Target, a bacterial DUF1284 domain-containing protein: MIYLRGHHLICLHFFTGEGYNKEFVENLHAVIGRVENENVFVIEGADDICKKCPYLINNVCKDEKEIGEMDKTALDSLNLKTMDNISWDEIKEKLPEFFTHWYEYYCIPCTYLKICSKTSLFKSLRKFSS

Starting design, a 78-residue minibinder: QEEEDEDEDDEDVTIEELRRAMRFTRKRMRRARKAIRKAKGKGNAEEAAQELRRLRRLMRMLKRLRRRLERKEARERQ

The binder's second and third helices lay against two stretches of the target: a charged one including Asp63, Lys65 and Glu66, and a more hydrophobic one including Tyr105, Tyr106, Ile108 and Pro109. Its acidic first helix and the following loop reached target Leu113, Lys114 and Arg126. All structures and outcomes here were predicted by computer, and no binding was measured.

Each variant was built on the incumbent, the best design up to that point. Mutated positions always belong to the binder.

## Variant 1

With tryptophan in place of Asp12, valine for Arg28, aspartate for Arg53 and asparagine for Arg57, the design came out far behind in the prediction. No reliable complex emerged. Arg28 and Arg57 had both formed salt bridges to target Glu66, so stripping positive charge from this acidic patch was a plausible cause.

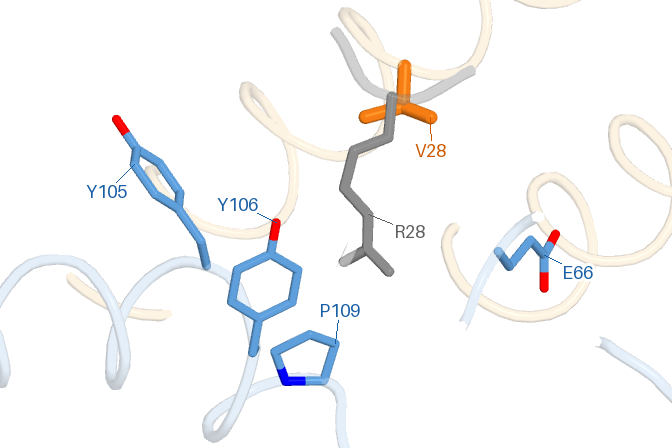
Valine in place of Arg28 near target Glu66, Tyr105 and Tyr106, with the old side chain gray, the new one orange and target residues blue. Dashes in these pictures mark polar contacts in a single prediction; the text follows the consensus of the predictions, so the two can differ.

## Variant 2

Histidine in place of Arg54 and lysine in place of Arg57 came out ahead, and both were carried forward. His54 still lay against target Lys65 and Glu66 and added a hydrogen bond to Glu69, while Lys57 preserved the salt bridges to Asp63 and Glu66. Removing a positive charge beside target Lys65 may also have helped. Binder Arg28 traded its salt bridge with target Glu66 for one with Glu69.

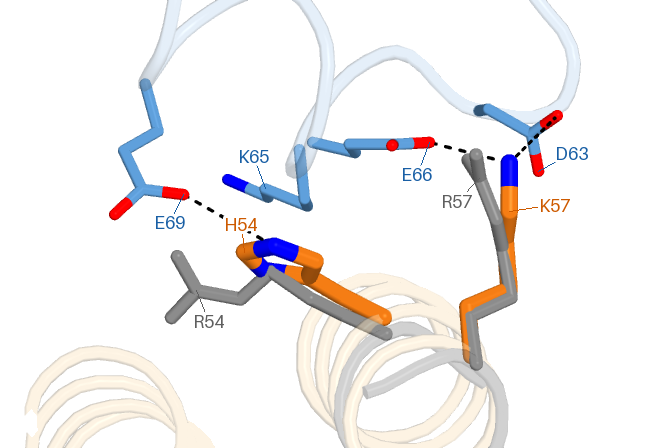
His54 and Lys57 with target Asp63, Lys65, Glu66 and Glu69.

## Variant 3

Glutamate in place of both Asp5 and Lys57, leucine for Met61 and proline for Arg68 fell behind. Glu57 set a negative charge beside target Glu66, where a salt bridge had been. Proline, which also disrupts helices, lost the hydrogen bond to the backbone of target Ile108. Either could have been costly, whereas Leu61 still touched target Pro109.

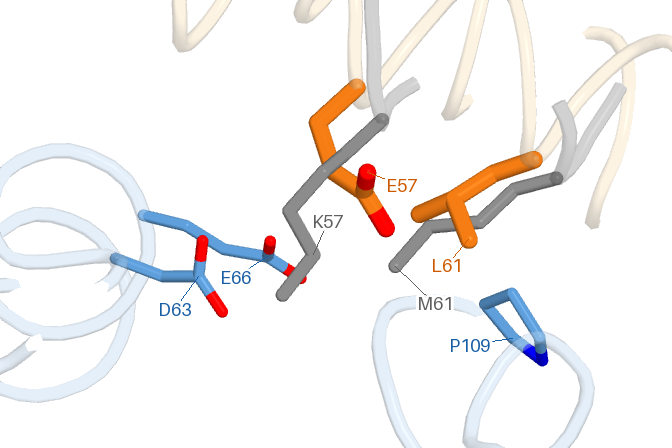
Glu57 and Leu61 with target Asp63, Glu66 and Pro109.

## Variant 4

Leucine in place of Gln50 and phenylalanine in place of His54 came out level with the incumbent, which stayed. Both rested on target Lys65. Phe54 also covered target Glu66 and Glu69, suggesting that ring packing could stand in for histidine's hydrogen bond.

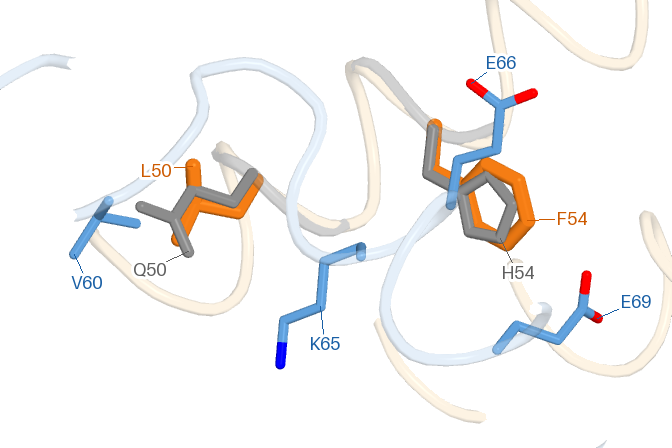
Leu50 and Phe54 with target Lys65, Glu66 and Glu69.

## Variant 5

Threonine in place of Val13 and alanine in place of Lys57 left the prediction about even and were not kept. Thr13 stayed against target Ile108 and gained a hydrogen bond to Tyr103, while Ala57 gave up its salt bridges. Either the effects cancelled or those bridges mattered little.

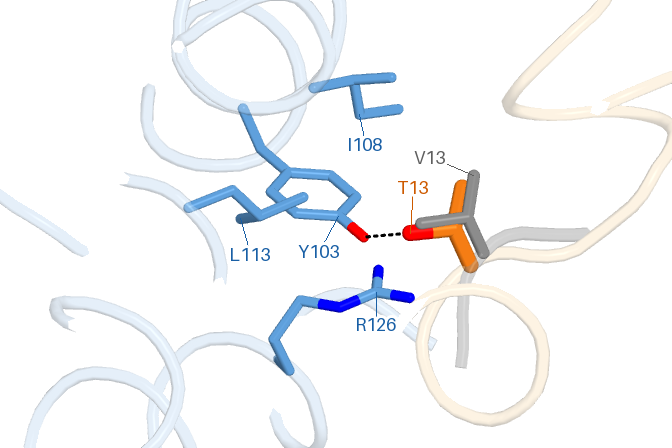
Thr13 with target Tyr103 and Ile108.

## Variant 6

Leucine in place of Ala21, glutamate for Arg28, methionine for Arg31 and histidine for Arg64 came out far behind, with no dependable placement on the target. Arg28 had paired with target Glu69, which glutamate would be expected to repel. Methionine could not readily replace Arg31's hydrogen bond to target Tyr105.

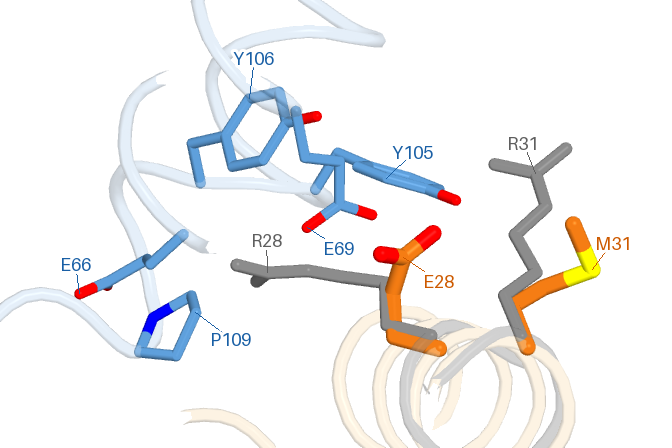
Glu28 and Met31 near target Glu69 and Tyr105, with the variant laid onto the earlier design's pose.

## Variant 7

Methionine in place of Phe24, glycine for Lys27, leucine for Arg28 and asparagine for Arg68 trailed by a wide margin. The binding geometry was uncertain. Phe24 and Arg28 had both leaned on target Tyr105, and leucine could offer neither arginine's charge nor its hydrogen bond to that tyrosine's backbone. Glycine may also have loosened the second helix.

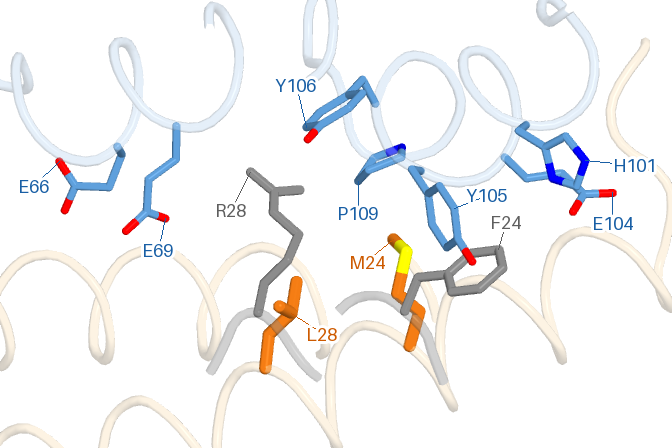
Met24 and Leu28 with target Glu69, Glu104, Tyr105 and Tyr106.

## Variant 8

Tryptophan in place of Asp12 and threonine in place of His54 put the design far behind. Trp12 kept the loop's backbone hydrogen bond to target Arg126 and added packing on Ser117, but removed a negative charge near that arginine. The smaller Thr54 lost touch with target Lys65 and Glu69. Their separate effects could not be resolved.

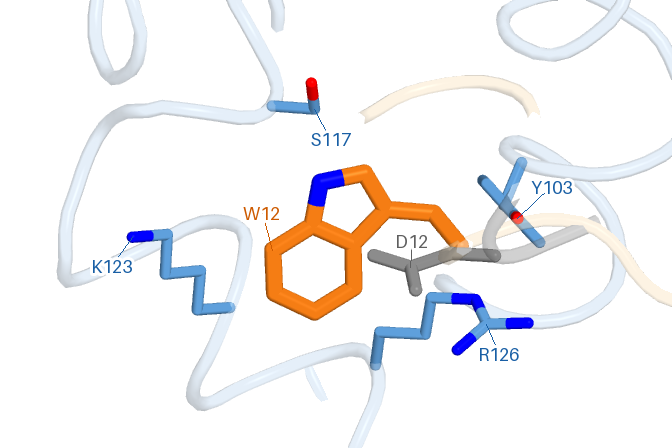
Trp12 with target Ser117 and Arg126.

## Variant 9

Glutamine in place of Glu2 and methionine in place of Leu18 came out ahead, giving a new incumbent. Neither new residue held a steady contact with the target, and Leu18 had only grazed target Ile108. The contacts did not explain the gain.

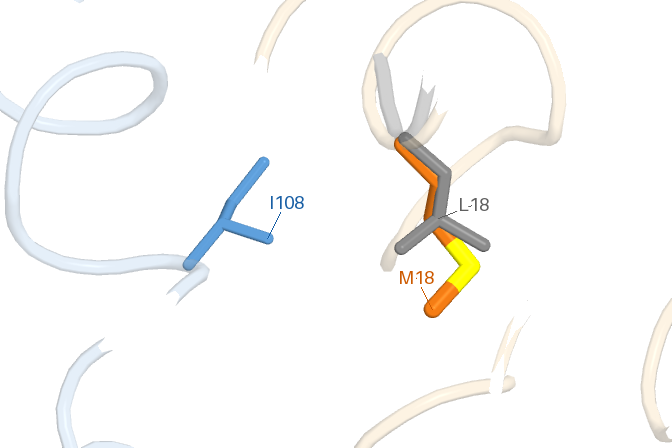
Methionine in place of Leu18, with target Ile108.

## Variant 10

The prediction placed lysine in place of Arg20, with glutamate for Arg28, far behind and found no convincing complex. Lysine retained the charge that had paired with target Glu104. The likelier cause was therefore the charge reversal at position 28, which faced target Glu69.

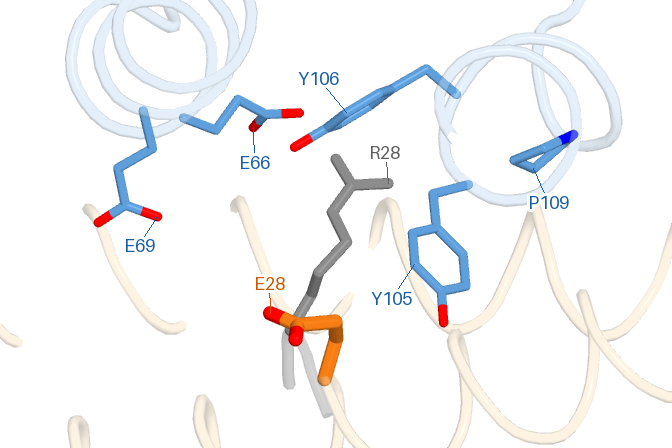
Glu28 with target Glu66, Glu69, Tyr105 and Tyr106.

## Variant 11

Glutamine in place of Arg28 and phenylalanine in place of Glu51 came out far behind. Gln28 hydrogen-bonded to target Glu69 but lost the salt bridge and arginine's hold on Tyr105 and Tyr106. Phe51 touched target Lys65 without pairing with its charge. Being polar was apparently not enough at position 28.

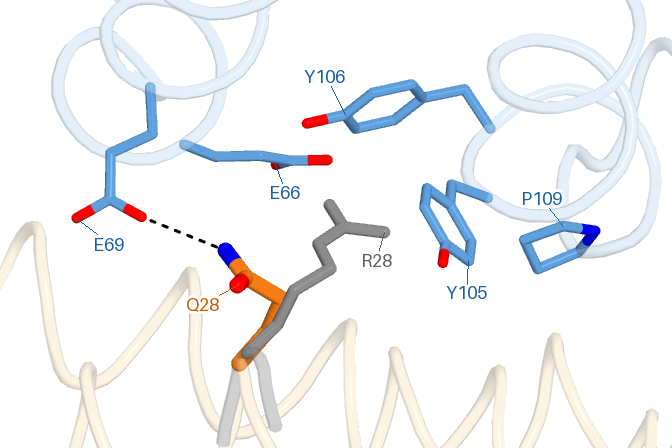
Gln28 with target Glu69, Tyr105 and Tyr106.

## Variant 12

Arginine in place of Glu3, leucine for both Asp12 and Phe24, and valine for Arg68 ended up behind. Leu12 added packing on target Leu113 and Ser117, and Leu24 still met Glu104 and Tyr105. Val68, however, could not hydrogen-bond to the backbone of target Ile108. That loss, or the smaller side chain at 24, may have outweighed the new packing.

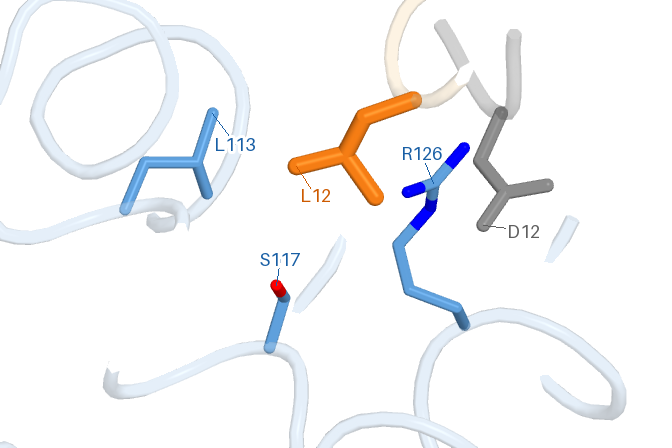
Leu12 with target Leu113, Ser117 and Arg126.

## Variant 13

Aspartate in place of Glu16 and valine in place of Ile36 made no clear difference, so the incumbent stood. Both were conservative mutations in the second helix, without steady target contact before or after.

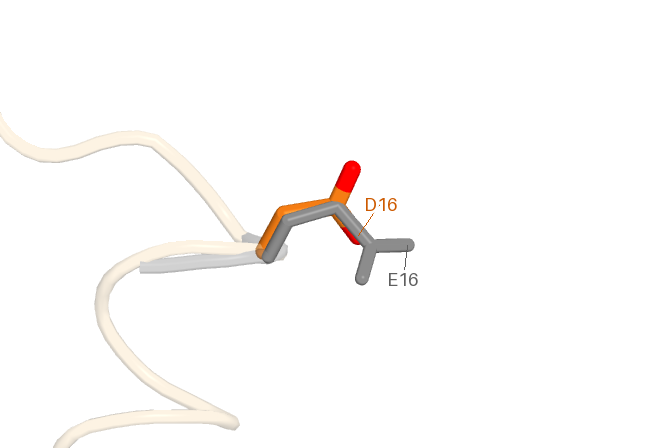
Aspartate in place of Glu16, with no target residue close enough to draw.

## Variant 14

Arginine in place of both Phe24 and Lys57, tryptophan for Arg31 and methionine for Leu65 landed far behind, with no trustworthy arrangement of the two chains. Arginine had already bridged the target's acids from position 57 in the starting design. Suspicion fell more on positions 24 and 31, both partners of target Tyr105.

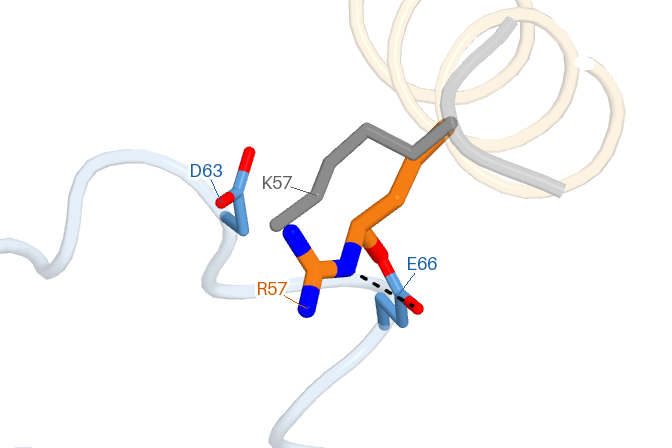
Arg57 with target Asp63 and Glu66.

## Variant 15

Aspartate in place of Glu3, glutamine for Arg20, glutamate for Ala21 and tyrosine for Arg28 came out far behind. The complex could not be modelled with confidence. The mutations removed the charged partners of target Glu104 and Glu69, and put an acid where alanine had met the hydrophobic target Ile108.

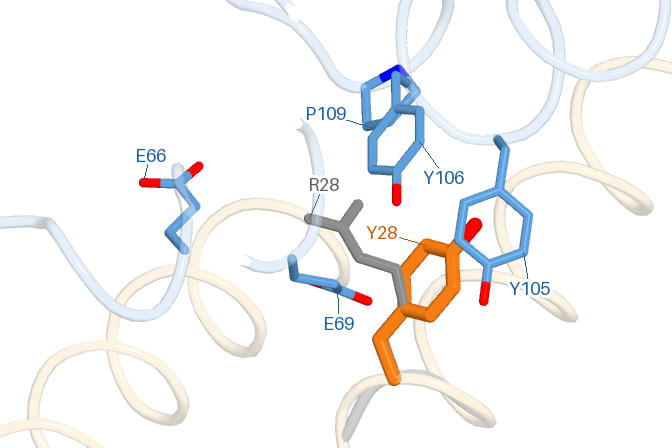
Tyr28 near target Glu69, Tyr105 and Tyr106, with the variant laid onto the earlier design's pose.

## Variant 16

With leucine in place of Ala21, proline for Arg28, glutamine for Lys57 and phenylalanine for Leu65, the design lagged far behind and had no well-defined binding mode. Proline removed arginine's contacts and probably strained the second helix. Larger side chains at 21 and 65 may also have crowded target Ile108.

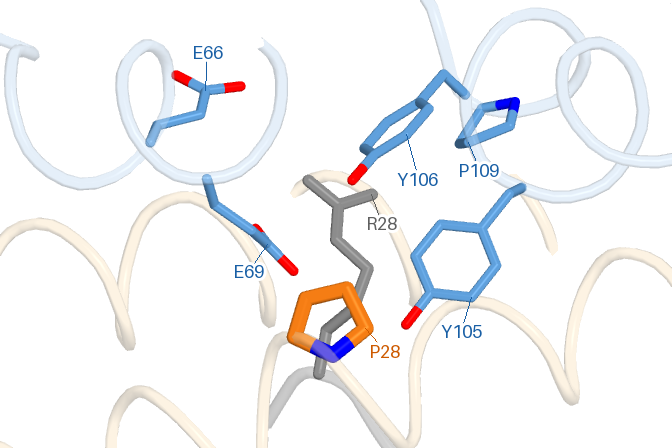
Pro28 near target Glu69, Tyr105 and Tyr106, with the variant laid onto the earlier design's pose.

## Variant 17

Lysine in place of Arg20, glutamine for Arg28, phenylalanine for Arg53 and asparagine for Arg68 came out far behind, leaving the binder's position in doubt. Arg53 had formed a salt bridge with target Asp63, and the shorter Asn68 was unlikely to reach target Ile108. Losing Arg28 again tied this result to earlier setbacks.

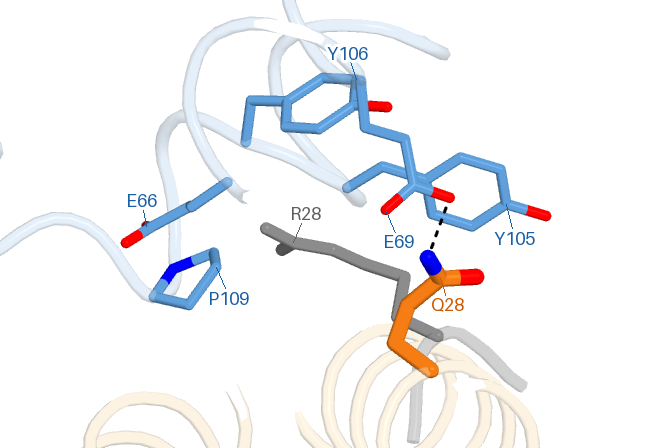
Gln28 with target Glu66, Glu69, Tyr105 and Tyr106.

## Variant 18

Alanine in place of Asp9, valine for Ile36, glutamine for Glu51 and histidine for Arg53 came out ahead, and all were kept. Ala9 settled against target Leu113 and Lys114, and binder Asp5 also gained packing on Lys114. His53 hydrogen-bonded to target Asp63 without arginine's like-charge encounter with Lys62. Gln51 stayed on target Lys65 but lost the salt bridge, and Val36 remained off the interface. Closer packing and less repulsion were plausible reasons, though no mutation was isolated.

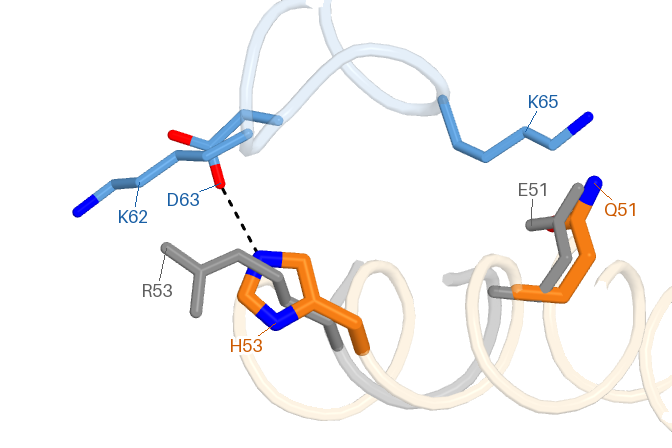
Gln51 and His53 with target Lys62, Asp63 and Lys65.

## Variant 19

Glutamine in place of both Glu17 and Arg28, arginine for Lys57 and lysine for Arg68 fell far behind. Gln17 escaped the repulsion from target Glu104 but forfeited a salt bridge to Arg126. Gln28 only brushed target Glu69, and Lys68 lost the hydrogen bond to Ile108. Arg57 kept both salt bridges, making it the least likely cause.

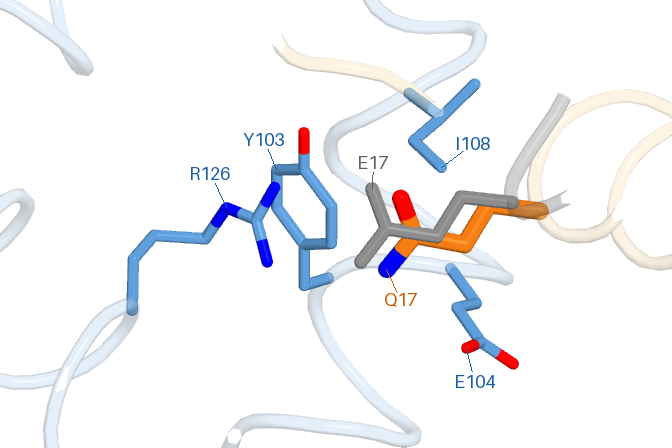
Gln17 with target Glu104, Ile108 and Arg126.

## The resulting design

Variant 18 was the best overall: QQEEDEDEADEDVTIEEMRRAMRFTRKRMRRARKAVRKAKGKGNAEEAAQQLHHLRKLMRMLKRLRRRLERKEARERQ

It carried Gln2, Ala9, Met18, Val36, Gln51, His53, His54 and Lys57. It came out far ahead of the starting design in the prediction, with a confidently modelled interface.

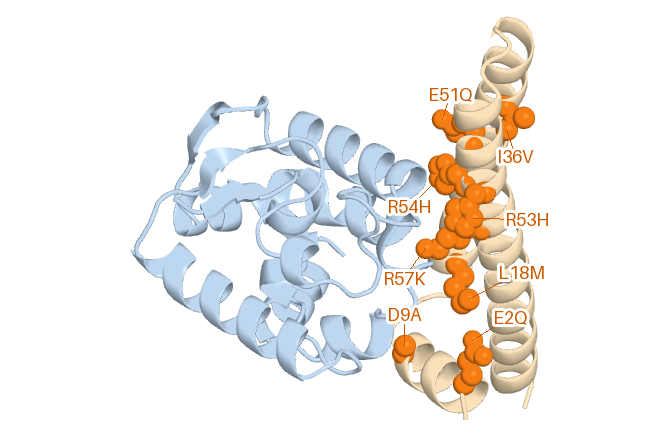
The final complex, with the target pale blue, the binder pale orange and side chains that differ from the start as orange spheres.

## What the predictions favored

The strongest pattern was arginine at binder position 28, which combined a salt bridge to target Glu69, packing on Tyr105 and Tyr106, and a hydrogen bond to the Tyr105 backbone. Every replacement came out far behind, although always alongside other mutations. Binder Phe24 and Arg31 supported this contact at target Tyr105.

Around target Ile108 and Pro109, the predictions favored compact or aliphatic side chains such as binder Val13, Ala21 and Leu65, with Arg68 reaching the target's backbone. Binder Arg20 and Glu17 supplied opposite charges for target Glu104 and Arg126. Near target Lys114, the best design combined a small residue at binder position 9 with acids at 5 and 8.

The mixed charges from target Lys62 to Glu69 appeared to suit histidine at binder position 53, a ring at 54 and lysine at 57, though alanine at 57 was tolerated in one pairing. The predictions argued against acids at binder positions 28 and 57, proline in the contacting helices, bulk at 21, hydrophobic replacements for Asp12, and giving up Arg68. Each of these cautions rested on mutations made in combination.